# Mutating a minibinder against a bacterial sigma factor

The surface this binder covered on its target, a bacterial RNA polymerase sigma factor, was mostly helical, with hydrophobic side chains bordered by charged and polar ones. The binder had 70 residues and presented a set of β-strands to those helices.

Target sequence: MEEFFRSIERQAFRIALFACNNREDALDLVQDSMCSFISKYSRKAESEWKPLFYKILQNKIRDLHRKRSVRSYWQVWTGGASDEDDTDPLERLEDKKGLNPEQETQNMQALEKLQDELKQLSLKQQQVFLLRAWEGLSISETAVAMGCSEGAIKSHYSRATERLKKKLGKYWP

Starting binder: MEEIIKELKELAKKEKASILGMSEDDDVTVVILYAKDAKELEEFAKKYKASFLGFSDKNGVLVILIFDNN

Predicted structure:
Amino acid sequence: MEEFFRSIERQAFRIALFACNNREDALDLVQDSMCSFISKYSRKAESEWKPLFYKILQNKIRDLHRKRSVRSYWQVWTGGASDEDDTDPLERLEDKKGLNPEQETQNMQALEKLQDELKQLSLKQQQVFLLRAWEGLSISETAVAMGCSEGAIKSHYSRATERLKKKLGKYWP
Amino acid sequence: MEEIIKELKELAKKEKASILGMSEDDDVTVVILYAKDAKELEEFAKKYKASFLGFSDKNGVLVILIFDNN
Repeated sequence: MEEFFRSIERQAFRIALFACNNREDALDLVQDSMCSFISKYSRKAESEWKPLFYKILQNKIRDLHRKRSVRSYWQVWTGGASDEDDTDPLERLEDKKGLNPEQETQNMQALEKLQDELKQLSLKQQQVFLLRAWEGLSISETAVAMGCSEGAIKSHYSRATERLKKKLGKYWP
Repeated sequence: MEEIIKELKELAKKEKASILGMSEDDDVTVVILYAKDAKELEEFAKKYKASFLGFSDKNGVLVILIFDNN
């Protein structure tokens, strides 16, 4: 079990960081997912562990985004300070640019730039892209993690890559 | 596509670039790399008409290559 967590913890943290835009929240999310995985799936075959771990992580990411959306709506509705005039809750990630020294990744600034591009995707498209391209899960494994059909995974992934290609097409000869 | 990916892996080894992630399916192949210098990877993308996205920092470049399998 510990060897499994060591094998995935860096990638799981990076995936959580893309979704949370906050280092402390991402660490908490990964730790909570590891605890839940031990409780729910520790008796499963080791070959099933990676997609089942990411199923837990993905569910927690989705719950976090749902809670943030509800809170933002209530703040605007109750007439609190107008954060939406100057600050999008999803744009607060930019306040973390320029972090040095870098300890776990030598490319933290590059990762933040990629994160900004991925934020223009739906959460589902973003997570499918990261699980497929970054973590290397198969279409079948990603379908388990996301709780949807393999056809839906192919569609989300294709849409994510097409959007990224449109950005890149502006900068190619 | 297999030949192109084999050539890319050989180039990455020569350039001491790290392959951080890779996925293949029938329609598209995506490779994510980190390299100190991305010039050879950019030329590789031009050679095979792949989409190239580079994100620089002080240590190197995060590179995403997207190959259409059409």

At the start, the binder's second strand lay against target Phe129, Ala133 and Trp134, while its third and fourth strands covered target Ala110, Leu114 and Lys165. A script chose pairs of binder mutations, and each variant was compared with the current lead, the best design up to that point. All structures and binding changes here came from computational predictions, not measurements.

## Leucine 20 to glutamine, serine 56 to proline

This variant was predicted to boost binding. In the binder's first strand, Leu20 had only grazed the target, whereas Gln20 made a hydrogen bond to target Arg14 and a backbone hydrogen bond with target Gln11. In the third strand, Pro56 kept the serine's backbone hydrogen bond with target Lys113.

A polar side chain suiting polar neighbours seemed the likelier explanation, although neither mutation was tested alone. Both were carried forward.

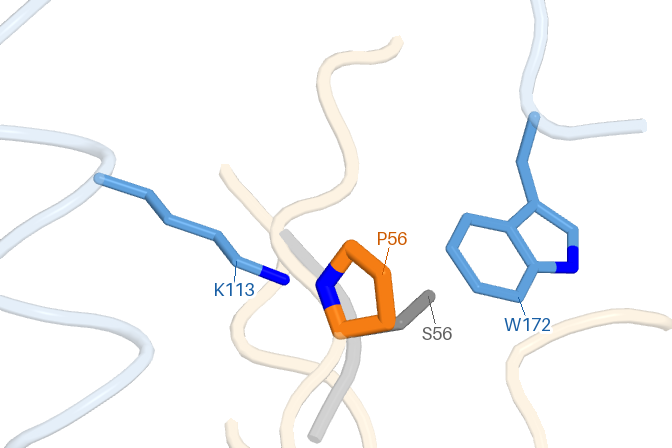
Serine 56 to proline near target Lys113 and Trp172, with the old side chain in gray, the new one in orange and target residues in blue. In every panel, a dashed line is a polar contact in that particular model; only those that persist from model to model count as bonds in the text.

## Aspartate 25 to asparagine, glutamate 42 to arginine

Computed binding fell sharply, and the variant could not be placed reliably on the target. In the lead, the binder's loop residue Asp25 formed a salt bridge with target Arg132 and rested against target Tyr157. Binder Glu42, in the second helix, touched target Tyr171 and hydrogen-bonded to the backbone of target Trp172.

Asparagine has aspartate's shape without its charge, while arginine reverses glutamate's charge and adds bulk. Either could have been responsible.

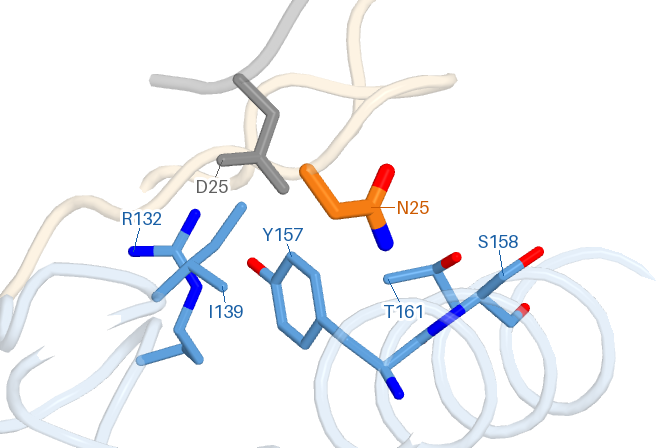
Aspartate 25 to asparagine, laid onto the earlier design's pose, near target Arg132, Tyr157 and Thr161.

## Lysine 46 to isoleucine, lysine 58 to asparagine

The predicted effect was neutral, so the lead stayed. The binder's second helix lost the contact between Lys46 and target Tyr171, while its loop residue Asn58 gained a backbone hydrogen bond with target Gln109. Binder Leu62 also slipped away from target Trp134. These changes may have cancelled out, or simply mattered little.

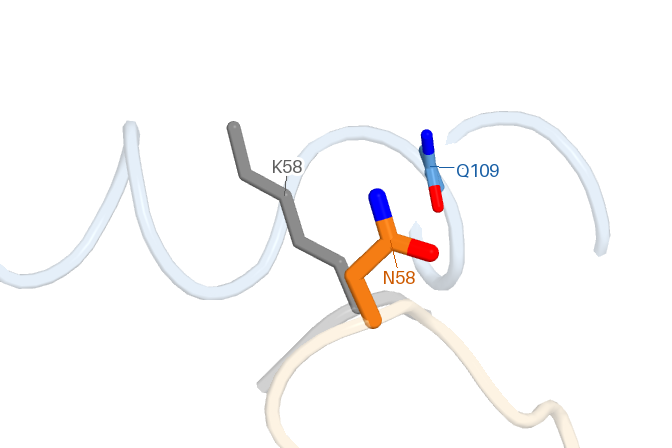
Lysine 58 to asparagine beside target Gln109.

## Glutamine 20 to leucine, aspartate 25 to tyrosine

These mutations were predicted to be strongly deleterious, leaving no dependable model of the complex. They removed the glutamine that bonded to target Arg14 and the loop charge that paired with target Arg132. Since the starting binder had docked with Leu20, suspicion fell mainly on the bulky, uncharged Tyr25.

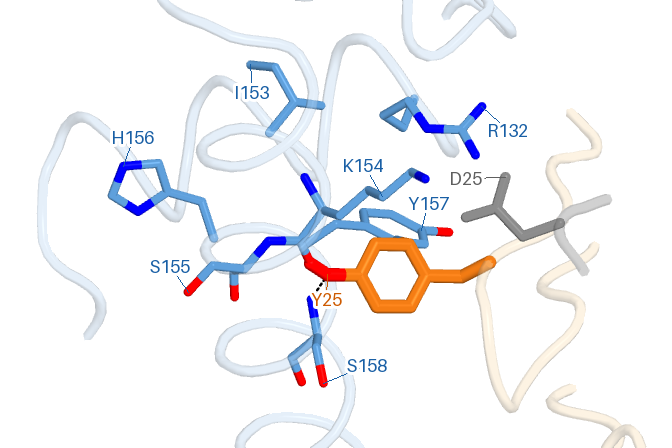
Aspartate 25 to tyrosine near target Arg132 and the stretch from Ile153 to Ser158.

## Phenylalanine 52 to alanine, leucine 62 to phenylalanine

Here computed binding went down. The binder's third-strand Phe52 had rested against target Tyr171 and Trp172, and Ala52 retained only the tryptophan, adding a backbone hydrogen bond there. On the fourth strand, binder Phe62 kept the leucine's contacts with target Ala110 and Trp134 and also reached target Asn107 and Leu111.

Wider contact did not bring a better prediction. Losing the ring at 52 may have cost more, or the ring at 62 may have fitted awkwardly.

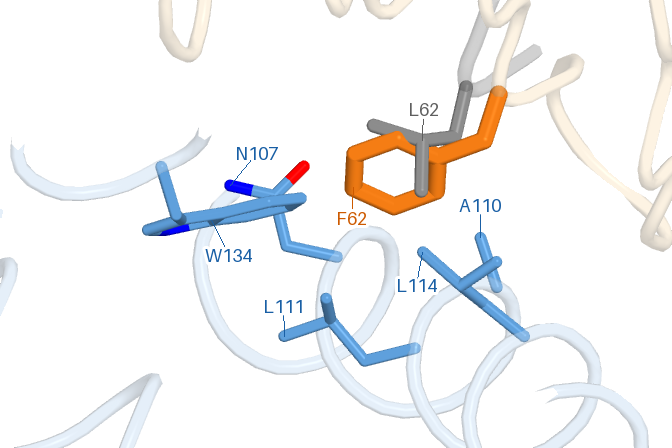
Leucine 62 to phenylalanine among target Asn107, Ala110, Leu111, Leu114 and Trp134.

## Lysine 58 to asparagine, valine 61 to isoleucine

Predicted binding was essentially unchanged, and neither mutation was kept. The binder's slightly larger Ile61, on the fourth strand, reached target Tyr171. Binder Asn58 made no lasting contact this time, suggesting that its earlier hydrogen bond had been marginal.

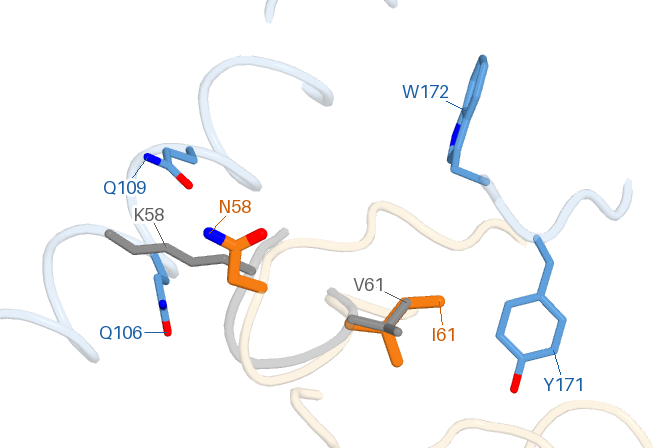
Lysine 58 to asparagine and valine 61 to isoleucine, with target Gln106, Gln109, Tyr171 and Trp172.

## Valine 30 to serine, tyrosine 34 to glutamate

The predicted effect was strongly negative, with no convincing binding arrangement. Both positions lay on the binder's second strand, where Val30 had nestled against target Phe129 and Ala133 and Tyr34 had lacked a stable target contact. Serine probably suited that hydrophobic patch poorly, though the new charge at 34 could also have disturbed the binder.

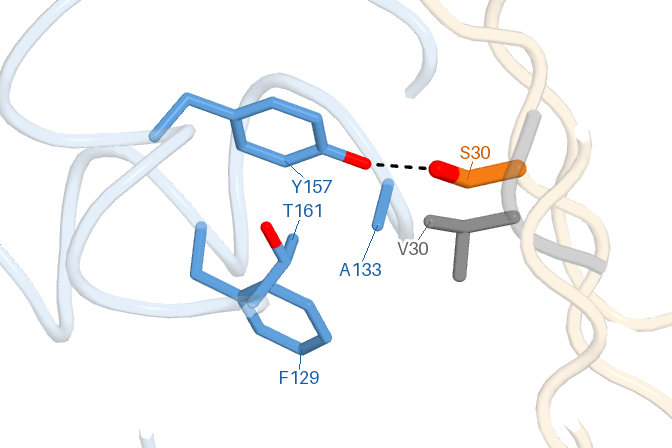
Valine 30 to serine near target Phe129, Ala133, Tyr157 and Thr161.

## Serine 51 to alanine, leucine 53 to glycine

This pair of third-strand mutations was predicted to be beneficial. Binder Ala51 settled against target Lys165, which the serine had only brushed, and a methyl group plausibly suited the lysine's hydrocarbon stem. Binder Gly53 gave up the leucine's packing against target Leu164 and Leu168, keeping just a faint touch on the latter.

The contacts did not fully explain the gain, though less bulk may have let the strand sit more comfortably. The variant became the current lead.

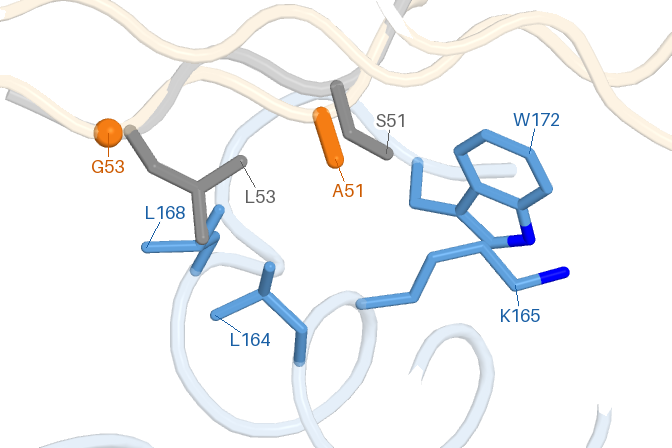
Serine 51 to alanine and leucine 53 to glycine, with target Leu164, Lys165, Leu168 and Trp172.

## Serine 23 to isoleucine, lysine 49 to isoleucine

Computed binding dropped steeply, and the binder's position became uncertain. Its first-strand Ser23 had touched target Ala133 and hydrogen-bonded to target Tyr157, while its loop residue Lys49 had leaned on target Pro173. Isoleucine cannot replace serine's hydroxyl and needs more room, a plausible cause that could not be separated from the change at 49.

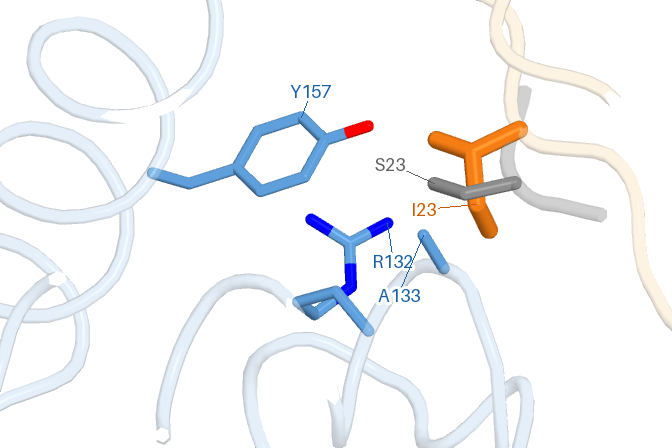
Serine 23 to isoleucine beside target Arg132, Ala133 and Tyr157.

## Valine 28 to lysine, aspartate 57 to tyrosine

The variant was predicted to diminish binding greatly and yielded no trustworthy complex. Binder Val28, on the second strand, had sat against target Thr161, and binder Asp57, on the third, against target Ala110. Both replacements were considerably larger, so crowding was possible at either site. The lysine may also have brought positive charge too near target Lys165.

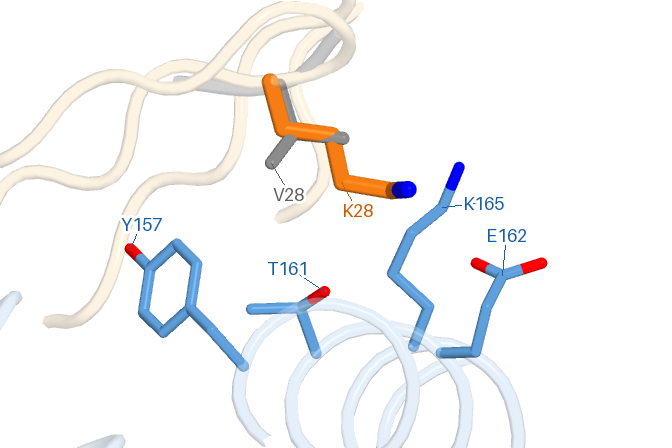
Valine 28 to lysine near target Tyr157, Thr161, Glu162 and Lys165.

## Phenylalanine 55 to tyrosine, isoleucine 64 to leucine

Computed binding went up. On the binder's third strand, Tyr55 preserved the ring's packing against target Ala110, Lys113, Leu114 and Glu117, while adding a hydrogen bond to Glu117 and contact with target Tyr171. On the fourth strand, binder Leu64 traded target Leu114 for Phe129 and still touched Leu168. Binder Ala38, Glu42 and Phe52 also gained contacts with target Trp172, the latter two letting go of Tyr171.

The added hydroxyl seemed well matched to the glutamate at the edge of the ring's site. Both mutations passed into the lead.

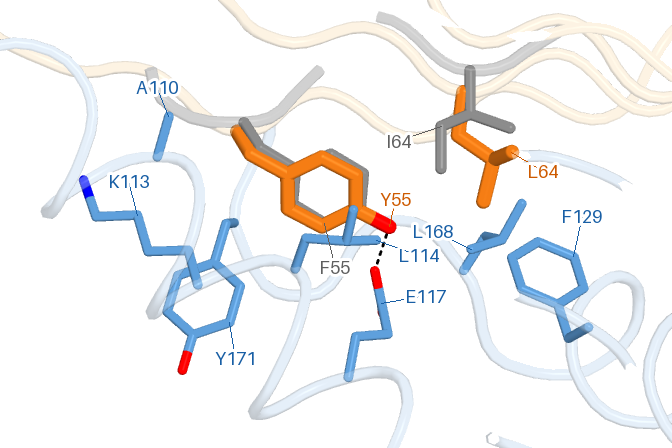
Phenylalanine 55 to tyrosine and isoleucine 64 to leucine, with target Leu114, Glu117, Phe129, Leu168 and Tyr171.

## Phenylalanine 52 to tyrosine, tyrosine 55 to phenylalanine

Moving the hydroxyl between these third-strand rings was predicted to be deleterious. Binder Tyr52 lay against target Trp172 as the phenylalanine had, while binder Phe55 lost both the hydrogen bond to target Glu117 and the contact with target Tyr171. This supported a role for the hydroxyl at 55, though a penalty from Tyr52 remained possible.

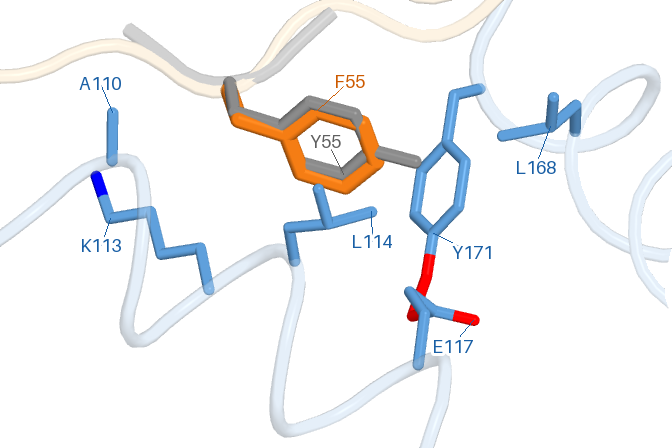
Tyrosine 55 to phenylalanine near target Lys113, Leu114, Glu117 and Tyr171.

## Aspartate 25 to leucine, isoleucine 66 to tyrosine

Predicted binding suffered badly, and no reliable placement emerged. Leucine removed the binder's loop charge opposite target Arg132, while tyrosine put a large ring on the fourth strand, where binder Ile66 had fitted against target Leu164 and Lys165.

Asparagine, tyrosine and leucine at 25 had now all accompanied large predicted losses. That pointed to the aspartate, although each had come with another mutation.

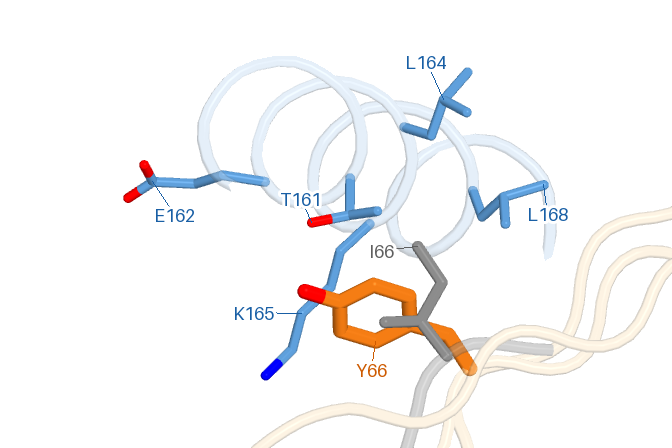
Isoleucine 66 to tyrosine among target Thr161, Glu162, Leu164, Lys165 and Leu168.

## Valine 30 to leucine, alanine 38 to glutamine

The predicted effect was negative. Binder Leu30 still touched target Phe129 but lost Ala133, and Gln38, in the binder's second helix, lost the alanine's contact with target Trp172. The salt bridge between binder Asp25 and target Arg132 disappeared too, as did the hold of binder Phe52 on Trp172. The larger side chains may have nudged the binder out of position.

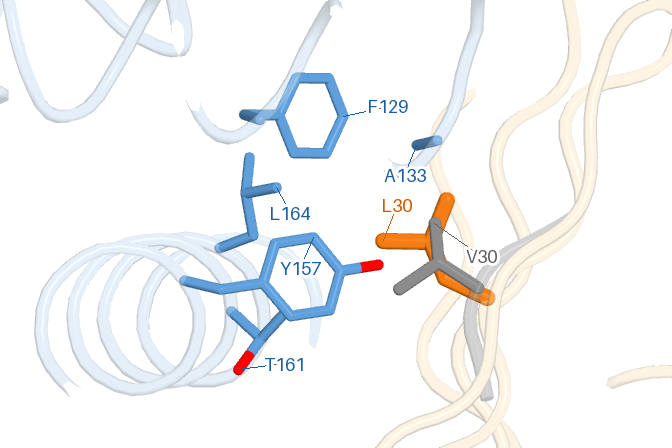
Valine 30 to leucine near target Phe129, Ala133, Tyr157, Thr161 and Leu164.

## Tyrosine 34 to phenylalanine, aspartate 68 to glycine

These mutations were predicted to diminish binding severely. The binder's second-strand Phe34 gained packing against target Asn107, but its fourth-strand Gly68 lost the aspartate's salt bridge with target Lys165. The hydrogen bonds from binder Tyr55 to target Glu117 and binder Glu42 to target Trp172 also vanished.

Binder Asp68 had sat near the like-charged target Glu162, yet its pairing with the lysine may have outweighed that repulsion. Glycine could also have loosened the strand, and an effect of Phe34 could not be excluded.

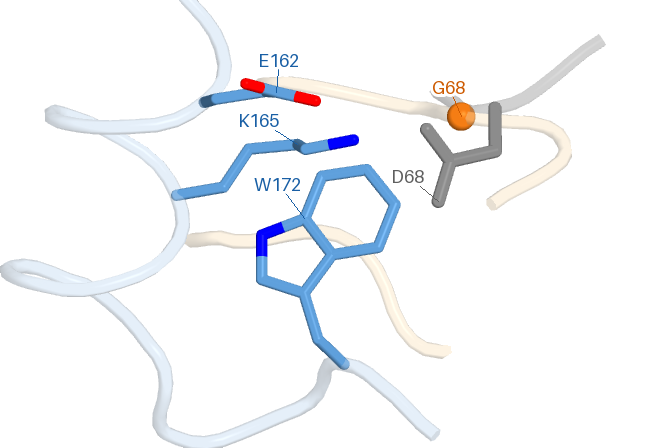
Aspartate 68 to glycine near target Glu162, Lys165 and Trp172.

## The final design

The best design overall combined leucine 20 to glutamine, serine 51 to alanine, leucine 53 to glycine, phenylalanine 55 to tyrosine, serine 56 to proline and isoleucine 64 to leucine. It was predicted to bind far better than the starting binder, with a confidently modelled interface.

Final binder: MEEIIKELKELAKKEKASIQGMSEDDDVTVVILYAKDAKELEEFAKKYKAAFGGYPDKNGVLVLLIFDNN

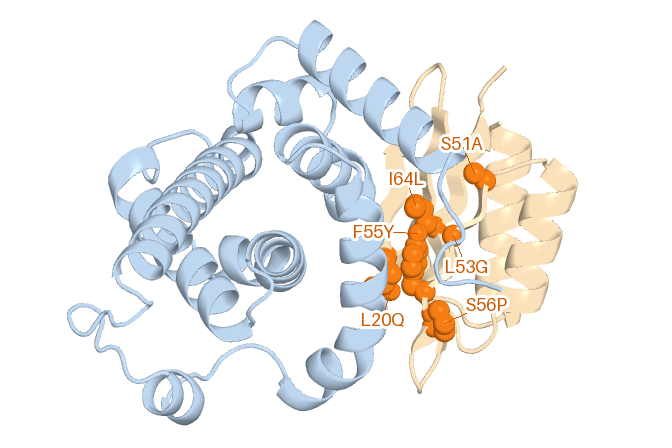
The final complex, with the target in pale blue, the binder in pale orange and side chains that differ from the start as orange spheres.

## What this target wants from a binder

The predictions favored a hydrophobic centre built from modestly sized side chains. Binder Val30, Ile32, Leu62 and Leu64 covered target Phe129, Ala133, Trp134 and Leu114, with binder Val28 against target Thr161 and binder Ile66 against target Leu164. Small residues were favored together at binder positions 51 and 53, while binder Ala38, Glu42 and Phe52 gathered around target Trp172.

Around that centre, the models preferred matched polar partners. Binder Asp25 and Asp68 offered negative charge to target Arg132 and Lys165. Binder Ser23 hydrogen-bonded to target Tyr157, binder Gln20 to target Arg14, and binder Tyr55 to target Glu117. Backbone hydrogen bonds joined binder Met22 to target Ala133 and binder Pro56 to target Lys113.

Because mutations came in pairs, the warnings for single positions remained inferences. The predictions argued against removing either aspartate or the hydroxyls at 23 and 55, against replacing Val30 with something polar or larger, and against extra bulk at 28, 38, 57, 62 or 66. Overall, they favored a close fit and complementary chemistry over larger side chains.